User: The target is the sulfur carrier protein ThiS from Bacillales.

Target sequence: MQLKINGETREVAARTLSELIHQFGLNERLVVAEVDGEIIDRSEWEEARLTEGMCIELVQFVGGG

Starting minibinder: SLGKILYKQAAKNLVRANALVFKKEVSKKDLKEIKMYAERILAIIIESGDVERFVLIINYLASLKKKEPVRKNPDVAEAIQRVVDLQ

Co-folded model of the target and the binder:
């Protein structure tokens, strides 16, 4: 399916937000995820189904500041 | 809980500010919006009374000061610095 991720259209095979985040190799403890304008808490990622054309923003915090 | 709700609100504003900072071309309107998002994050953290909940958001927002659109625009950088100063 095609999603808009961080402002770029991408073809992905992930069915859930959890799968997408793991496929991107992100440290899930340090990720903020927004889907279509709503922040999805980490506890909800496995149940957050992805659908065609969703706009997703992924922000990964970095350690040390 | 109220803490979780406020965290999500702050996180939403951070995501939006970040998207604007990383545009190929950042307009004057975009700069005003980045400033507005920083000001909203400040207000949210003050309302929460629990700065420690937001440390990762604060540190990420601080990192955005190093990006050219913010670094070159002192009023935006100052709005972010007010958030950083809560620590």
């Amino acid at each position: 399916m095609q999603l808009k991720i961080n402002g770029e259209t991408r073809e992905v095979a992930a069915r859930t937000l959890s799968e997408l985040i793991h496929q991107f190799g992100l440290n899930e403890r340090l990720v903020v995820a927004e889907v279509d304008g709503e922040i999805i808490d980490r506890s909800e990622w496995e149940e957050a189904r992805l659908t065609e054309g969703m706009c997703i923003e992924l922000v990964q915090f970095v350690g040390g500041g | 809980s109220l803490g979780k709700i406020l965290y999500k609100q702050a996180a939403k504003n951070l995501v939006r500010a970040n998207a604007l900072v990383f545009k190929k071309e950042v307009s004057k309107k975009d700069l005003k919006e980045i400033k507005m998002y920083a000001e909203r994050i400040l207000a949210i953290i003050i309302e929460s009374g629990d700065v420690e909940r937001f440390v990762l958001i604060i540190n990420y927002l601080a990192s955005l000061k190093k990006k050219e659109p913010v670094r070159k625009n002192p009023d935006v950088a100052e709005a972010i610095q007010r958030v950083v100063d809560l620590q």

Reply: All structures and binding outcomes here are computer predictions, not measurements.

User: Tell me plainly whether Val15Met in the binder helps or harms binding.

Reply: It harms predicted binding. Val15, on the binder's first helix, rests against the target's Glu34 and Glu57. With methionine there, the model finds no reliable placement for the binder, perhaps because the longer side chain fits poorly. The starting design remains the baseline.

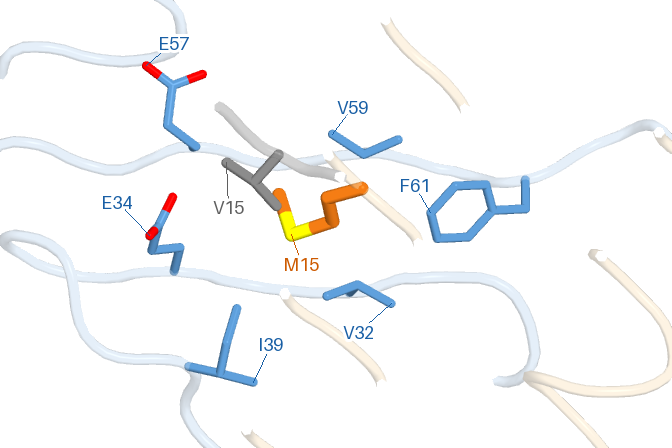
Val15Met with target residues including Glu34 and Glu57, the old side chain in gray, the new in orange and the target's in blue. These views use one predicted model apiece and draw its polar contacts as dashes; the text goes by what most predictions agree on, which may be fewer bonds.

User: Is the Ala11Val variant an upgrade or a downgrade?

Reply: A predicted downgrade, so it is dropped. Ala11, also on the first helix, sits against the target's Ile39, and the variant has no convincing bound arrangement. Valine's two extra methyl groups may hinder the helix's close approach.

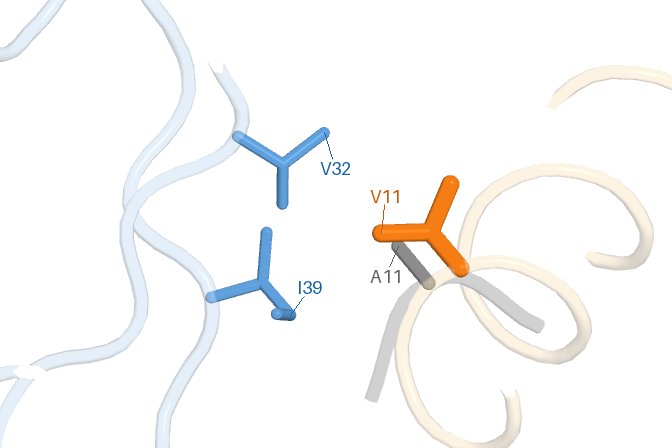
Ala11Val with the target's Val32 and Ile39.

User: Judge the Val15Tyr variant: does binding drop?

Reply: Yes, predicted binding drops, and valine stays. As with methionine, a defined contact with the target's Glu34 and Glu57 gives way to an uncertain pose. Both replacements are larger than valine, which suggests limited room.

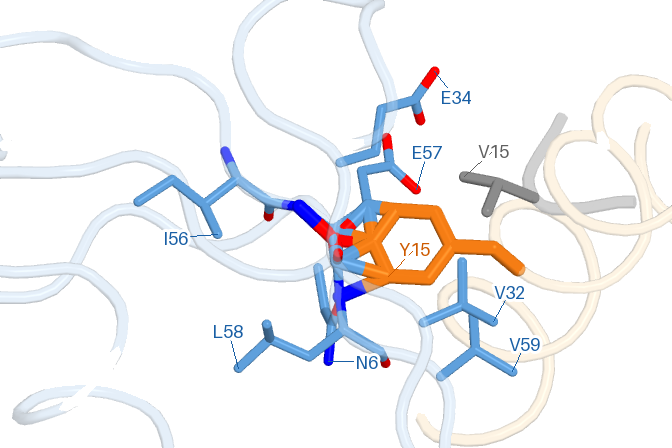
Val15Tyr with target residues including Glu34, Glu57 and Val59.

User: Might Leu56His be expected to bind more poorly?

Reply: No, it should bind better, and it becomes the baseline. On the binder's third helix, histidine lies against the target's Phe61, as leucine does. Its flat ring may suit that aromatic neighbor better. The gain comes despite a lost salt bridge between binder Lys8 and target Glu44.

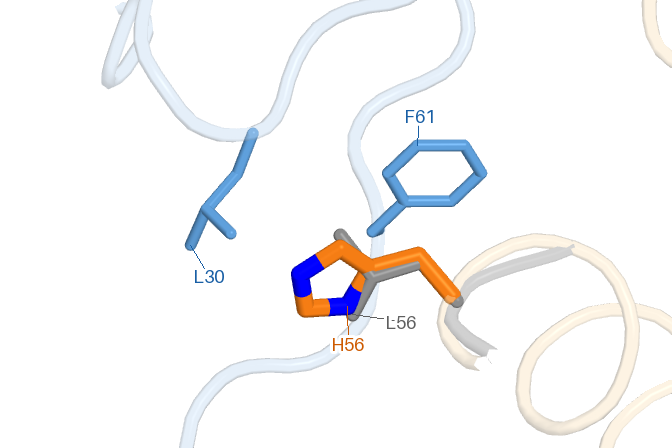
Leu56His with the target's Leu30 and Phe61.

User: Does Leu42Arg help or harm?

Reply: Neither, really: predicted binding is about the same, and the baseline keeps leucine. The position is on the binder's second helix, and neither side chain consistently touches the target, which may be why adding a charge matters so little.

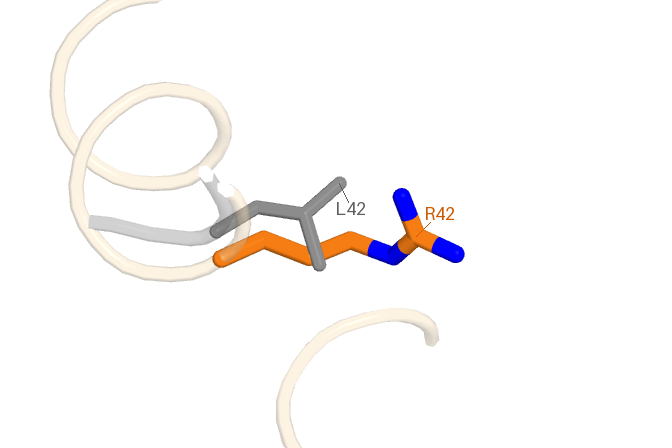
Leu42Arg, with no target residue close enough to draw.

User: Is Ile57Val a step up or down?

Reply: A step down in the prediction, so it is not kept. Ile57 on the third helix presses against the target's Phe61, whereas valine, one carbon smaller, only grazes it. Binder Leu14 gains contact with that ring, apparently without making up the loss.

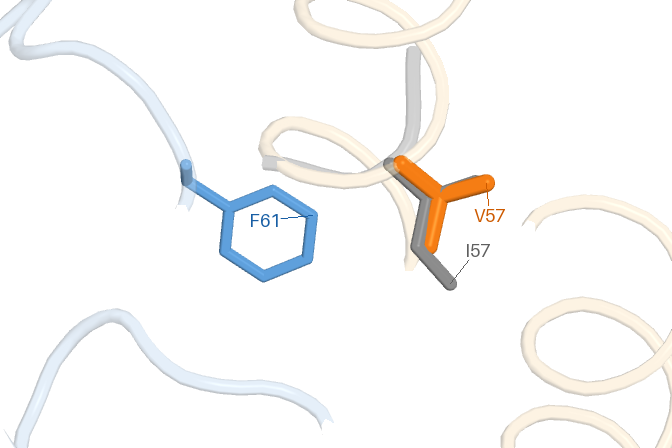
Ile57Val with the target's Phe61.

User: Does binding drop with Ser63Trp?

Reply: No, predicted binding climbs sharply, and the substitution joins the baseline. Ser63 on the third helix has no lasting contact with the target, but tryptophan reaches the target's Val62. Its broad indole ring probably buries hydrophobic surface that a small, polar serine leaves uncovered.

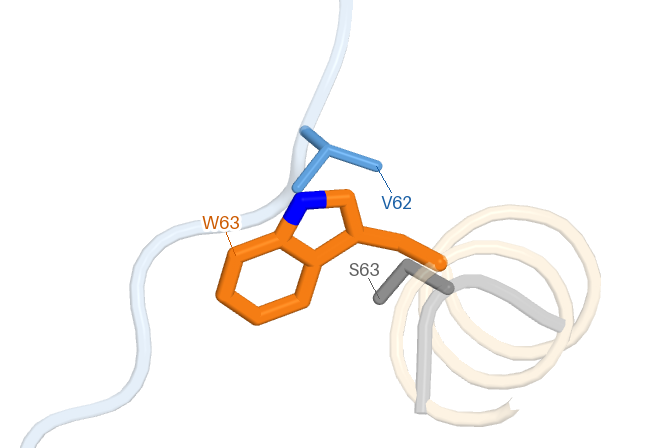
Ser63Trp with the target's Val62.

User: Would you expect poorer binding from Asn18Arg?

Reply: Yes, poorer binding is expected, so asparagine stays. Asn18 on the first helix only brushes the target's Val59, while arginine makes fuller contact. That alone does not explain the decline, though placing a long, charged side chain by a nonpolar one may carry a cost.

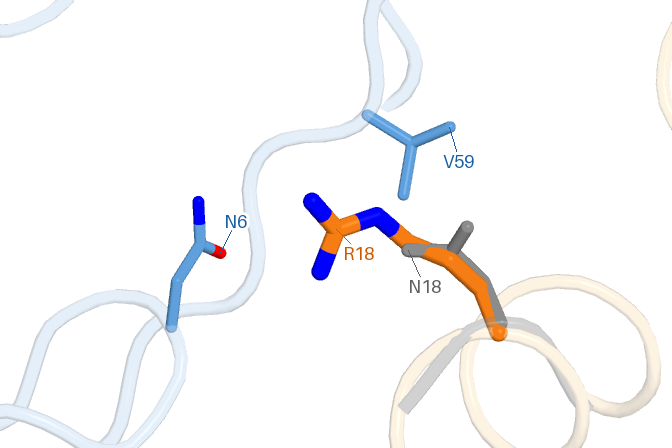
Asn18Arg with the target's Asn6 and Val59.

User: Plainly, does Ala17Ile help or harm?

Reply: It helps predicted binding and is carried forward. Neither residue at this first-helix position holds a contact with the target, but binder Leu14 now meets target Phe61. The effect may be indirect, with the bulkier isoleucine adjusting how the helix sits.

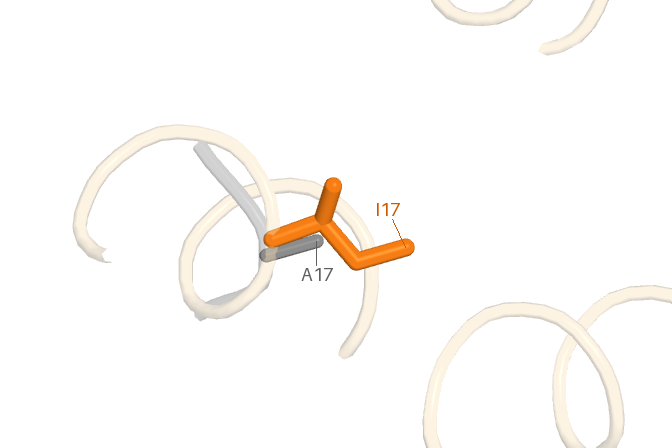
Ala17Ile, with no target residue near enough to show.

User: This round tries Ala11Val on the current baseline. Upgrade or downgrade?

Reply: Again a predicted downgrade, and alanine stays. Valine keeps alanine's contact with the target's Ile39 and adds the target's Val32, but binder Lys8 loses its hold on Ile39. Extra bulk here seems to disturb the neighboring packing.

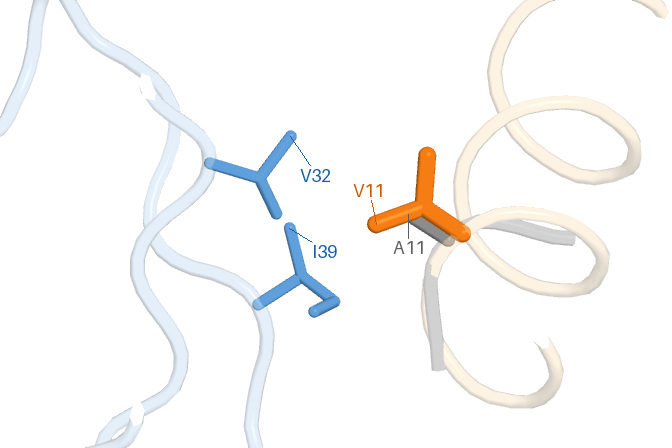
Ala11Val beside the target's Val32 and Ile39.

User: Judge Trp63Leu: does binding fall?

Reply: Yes, it falls steeply in the model, so tryptophan is retained. Leucine still touches the target's Val62, but binder Tyr60 no longer does. Hydrophobic character alone appears insufficient: the large ring may both cover Val62 and support the tyrosine, a helical turn away.

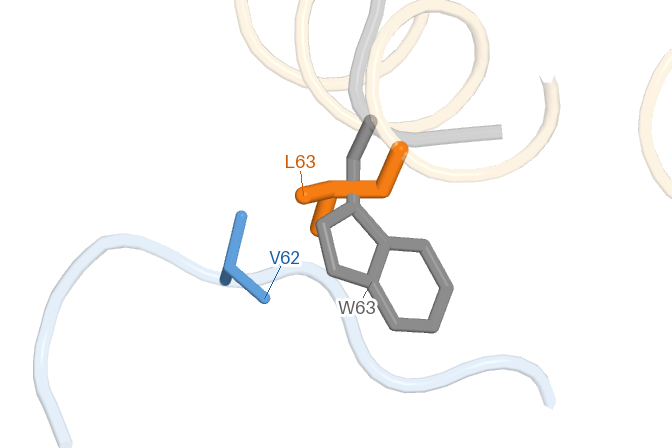
Trp63Leu with the target's Val62.

User: Might Lys32Ala, Tyr37His and Ile57Phe together weaken binding?

Reply: No, this variant should bind better, and all three enter the baseline. Binder positions 32 and 37, on the second helix, make no stable target contact before or after. Phenylalanine at 57 keeps isoleucine's contact with target Phe61, and binder His56 gains one with target Leu30. Packing between aromatic rings is a plausible contributor, but no single substitution can be credited because they arrive together.

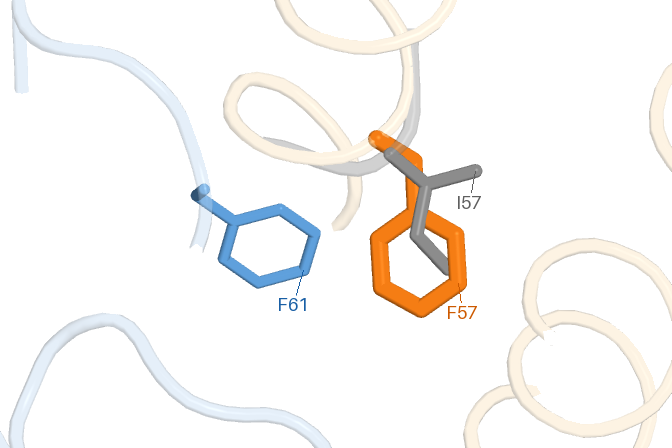
Ile57Phe with the target's Phe61.

User: Is Ala11Pro helpful or harmful?

Reply: Very harmful to predicted binding, and the baseline stands. Where alanine nestles against the target's Ile39, proline leaves the binder without a trustworthy docked position. Proline lacks the backbone amide hydrogen that helices use for hydrogen bonding, so it may distort the first helix.

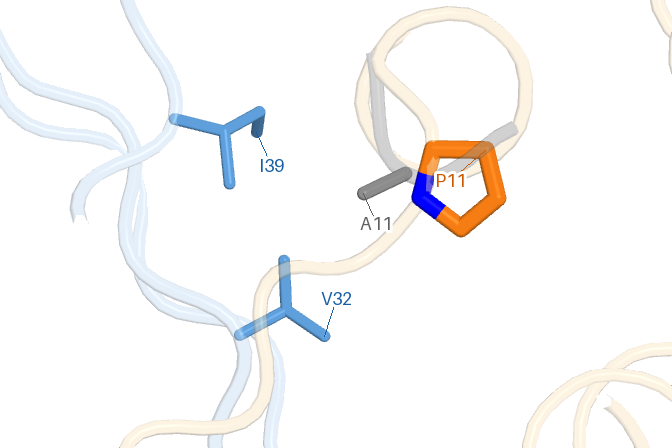
Ala11Pro laid onto the earlier design's pose, with the target's Val32 and Ile39.

User: Is Leu14Met an upgrade or a downgrade?

Reply: A large predicted downgrade, so leucine stays. Both side chains reach from the first helix to the target's Phe61, but with methionine the third helix loses contacts: binder His56 with target Phe61, binder Tyr60 with target Val59, and binder Trp63 with target Val62. The binder's Lys4 and Lys8 gain salt bridges to target Glu44, and Lys8 also meets target Asp41. This suggests a shift toward the acidic residues that fails to repay the lost hydrophobic packing.

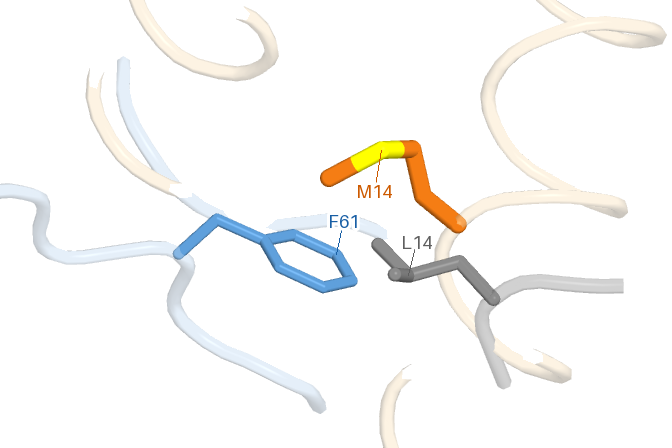
Leu14Met with the target's Phe61.

User: Judge a round combining Ala11Phe, Lys12Phe and Val15Lys: does binding drop?

Reply: Yes, predicted binding drops heavily, and none is kept. In the baseline, binder Ala11 touches target Ile39, and binder Val15 touches target Glu57. Binder Lys12 forms a salt bridge with the target's Glu38, hydrogen bonds to its Gly37 backbone and lies along its Ile39. The variant cannot be placed with confidence. Crowding and the loss of lysine's polar interactions are both plausible causes, but this round cannot separate them.

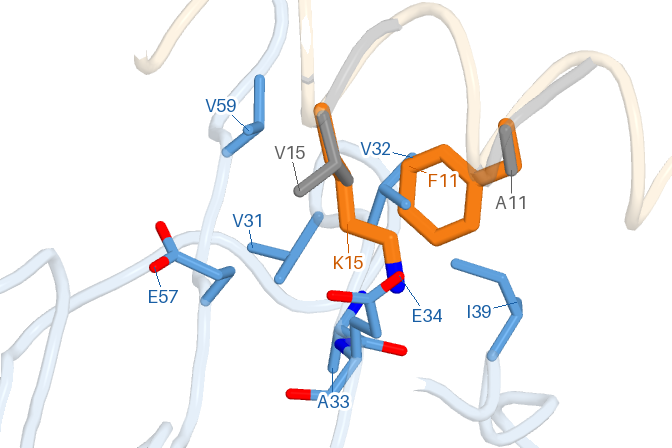
Val15Lys and Ala11Phe laid onto the earlier design's pose, with target residues including Val32, Glu34, Ile39 and Glu57.

User: Should Asn18Ile be expected to bind more poorly?

Reply: Yes, much poorer binding is expected, and it is set aside. In this baseline Asn18 rests on the target's Val59, and so does isoleucine. However, the binder's Tyr60 and Trp63 both lose target Val62, while binder Lys8 gains a salt bridge to target Glu44. The branched side chain may nudge the binder away from its third-helix contacts.

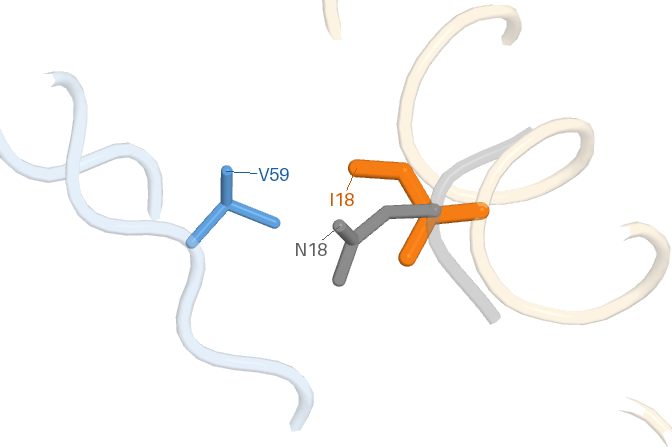
Asn18Ile with the target's Val59.

User: Which design comes out best overall?

Reply: The one carrying Ala17Ile, Lys32Ala, Tyr37His, Leu56His, Ile57Phe and Ser63Trp. It is predicted to bind far better than the start, with a confidently modelled interface.

Final sequence: SLGKILYKQAAKNLVRINALVFKKEVSKKDLAEIKMHAERILAIIIESGDVERFVHFINYLAWLKKKEPVRKNPDVAEAIQRVVDLQ

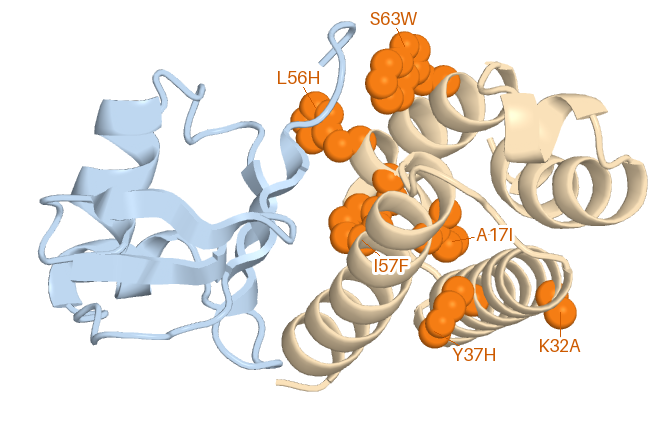
The whole final complex, with the target in pale blue, the binder in pale orange and the side chains that differ from the start as orange spheres.

User: What does this target want from a binder?

Reply: The predictions favor aromatic side chains on the binder's third helix, covering a hydrophobic patch. Binder His56, Phe57 and Tyr60 gather around target Phe61. His56 also reaches target Leu30, Tyr60 reaches target Val59, and both Tyr60 and Trp63 cover target Val62. Tryptophan at 63 has the clearest support, faring far better than serine or leucine.

On the first helix, they favor a close fit: a small Ala11 against target Ile39, Leu14 against target Phe61, a compact Val15 against target Glu57 and Asn18 against target Val59. Ile17 seems to help indirectly. Positive side chains complement the acidic surface, with binder Lys12 pairing with target Glu38 and binder Arg16 with target Glu34, while the binder's Lys4 and Lys8 lean on the target's Asp41 and Ile39, respectively.

In the binder, the predictions disfavor added bulk or proline at 11, methionine at 14, larger residues at 15, arginine or isoleucine at 18, and valine at 57. They also disfavor gaining salt bridges to the target's Glu44 at the expense of packing on its Phe61 or Val62.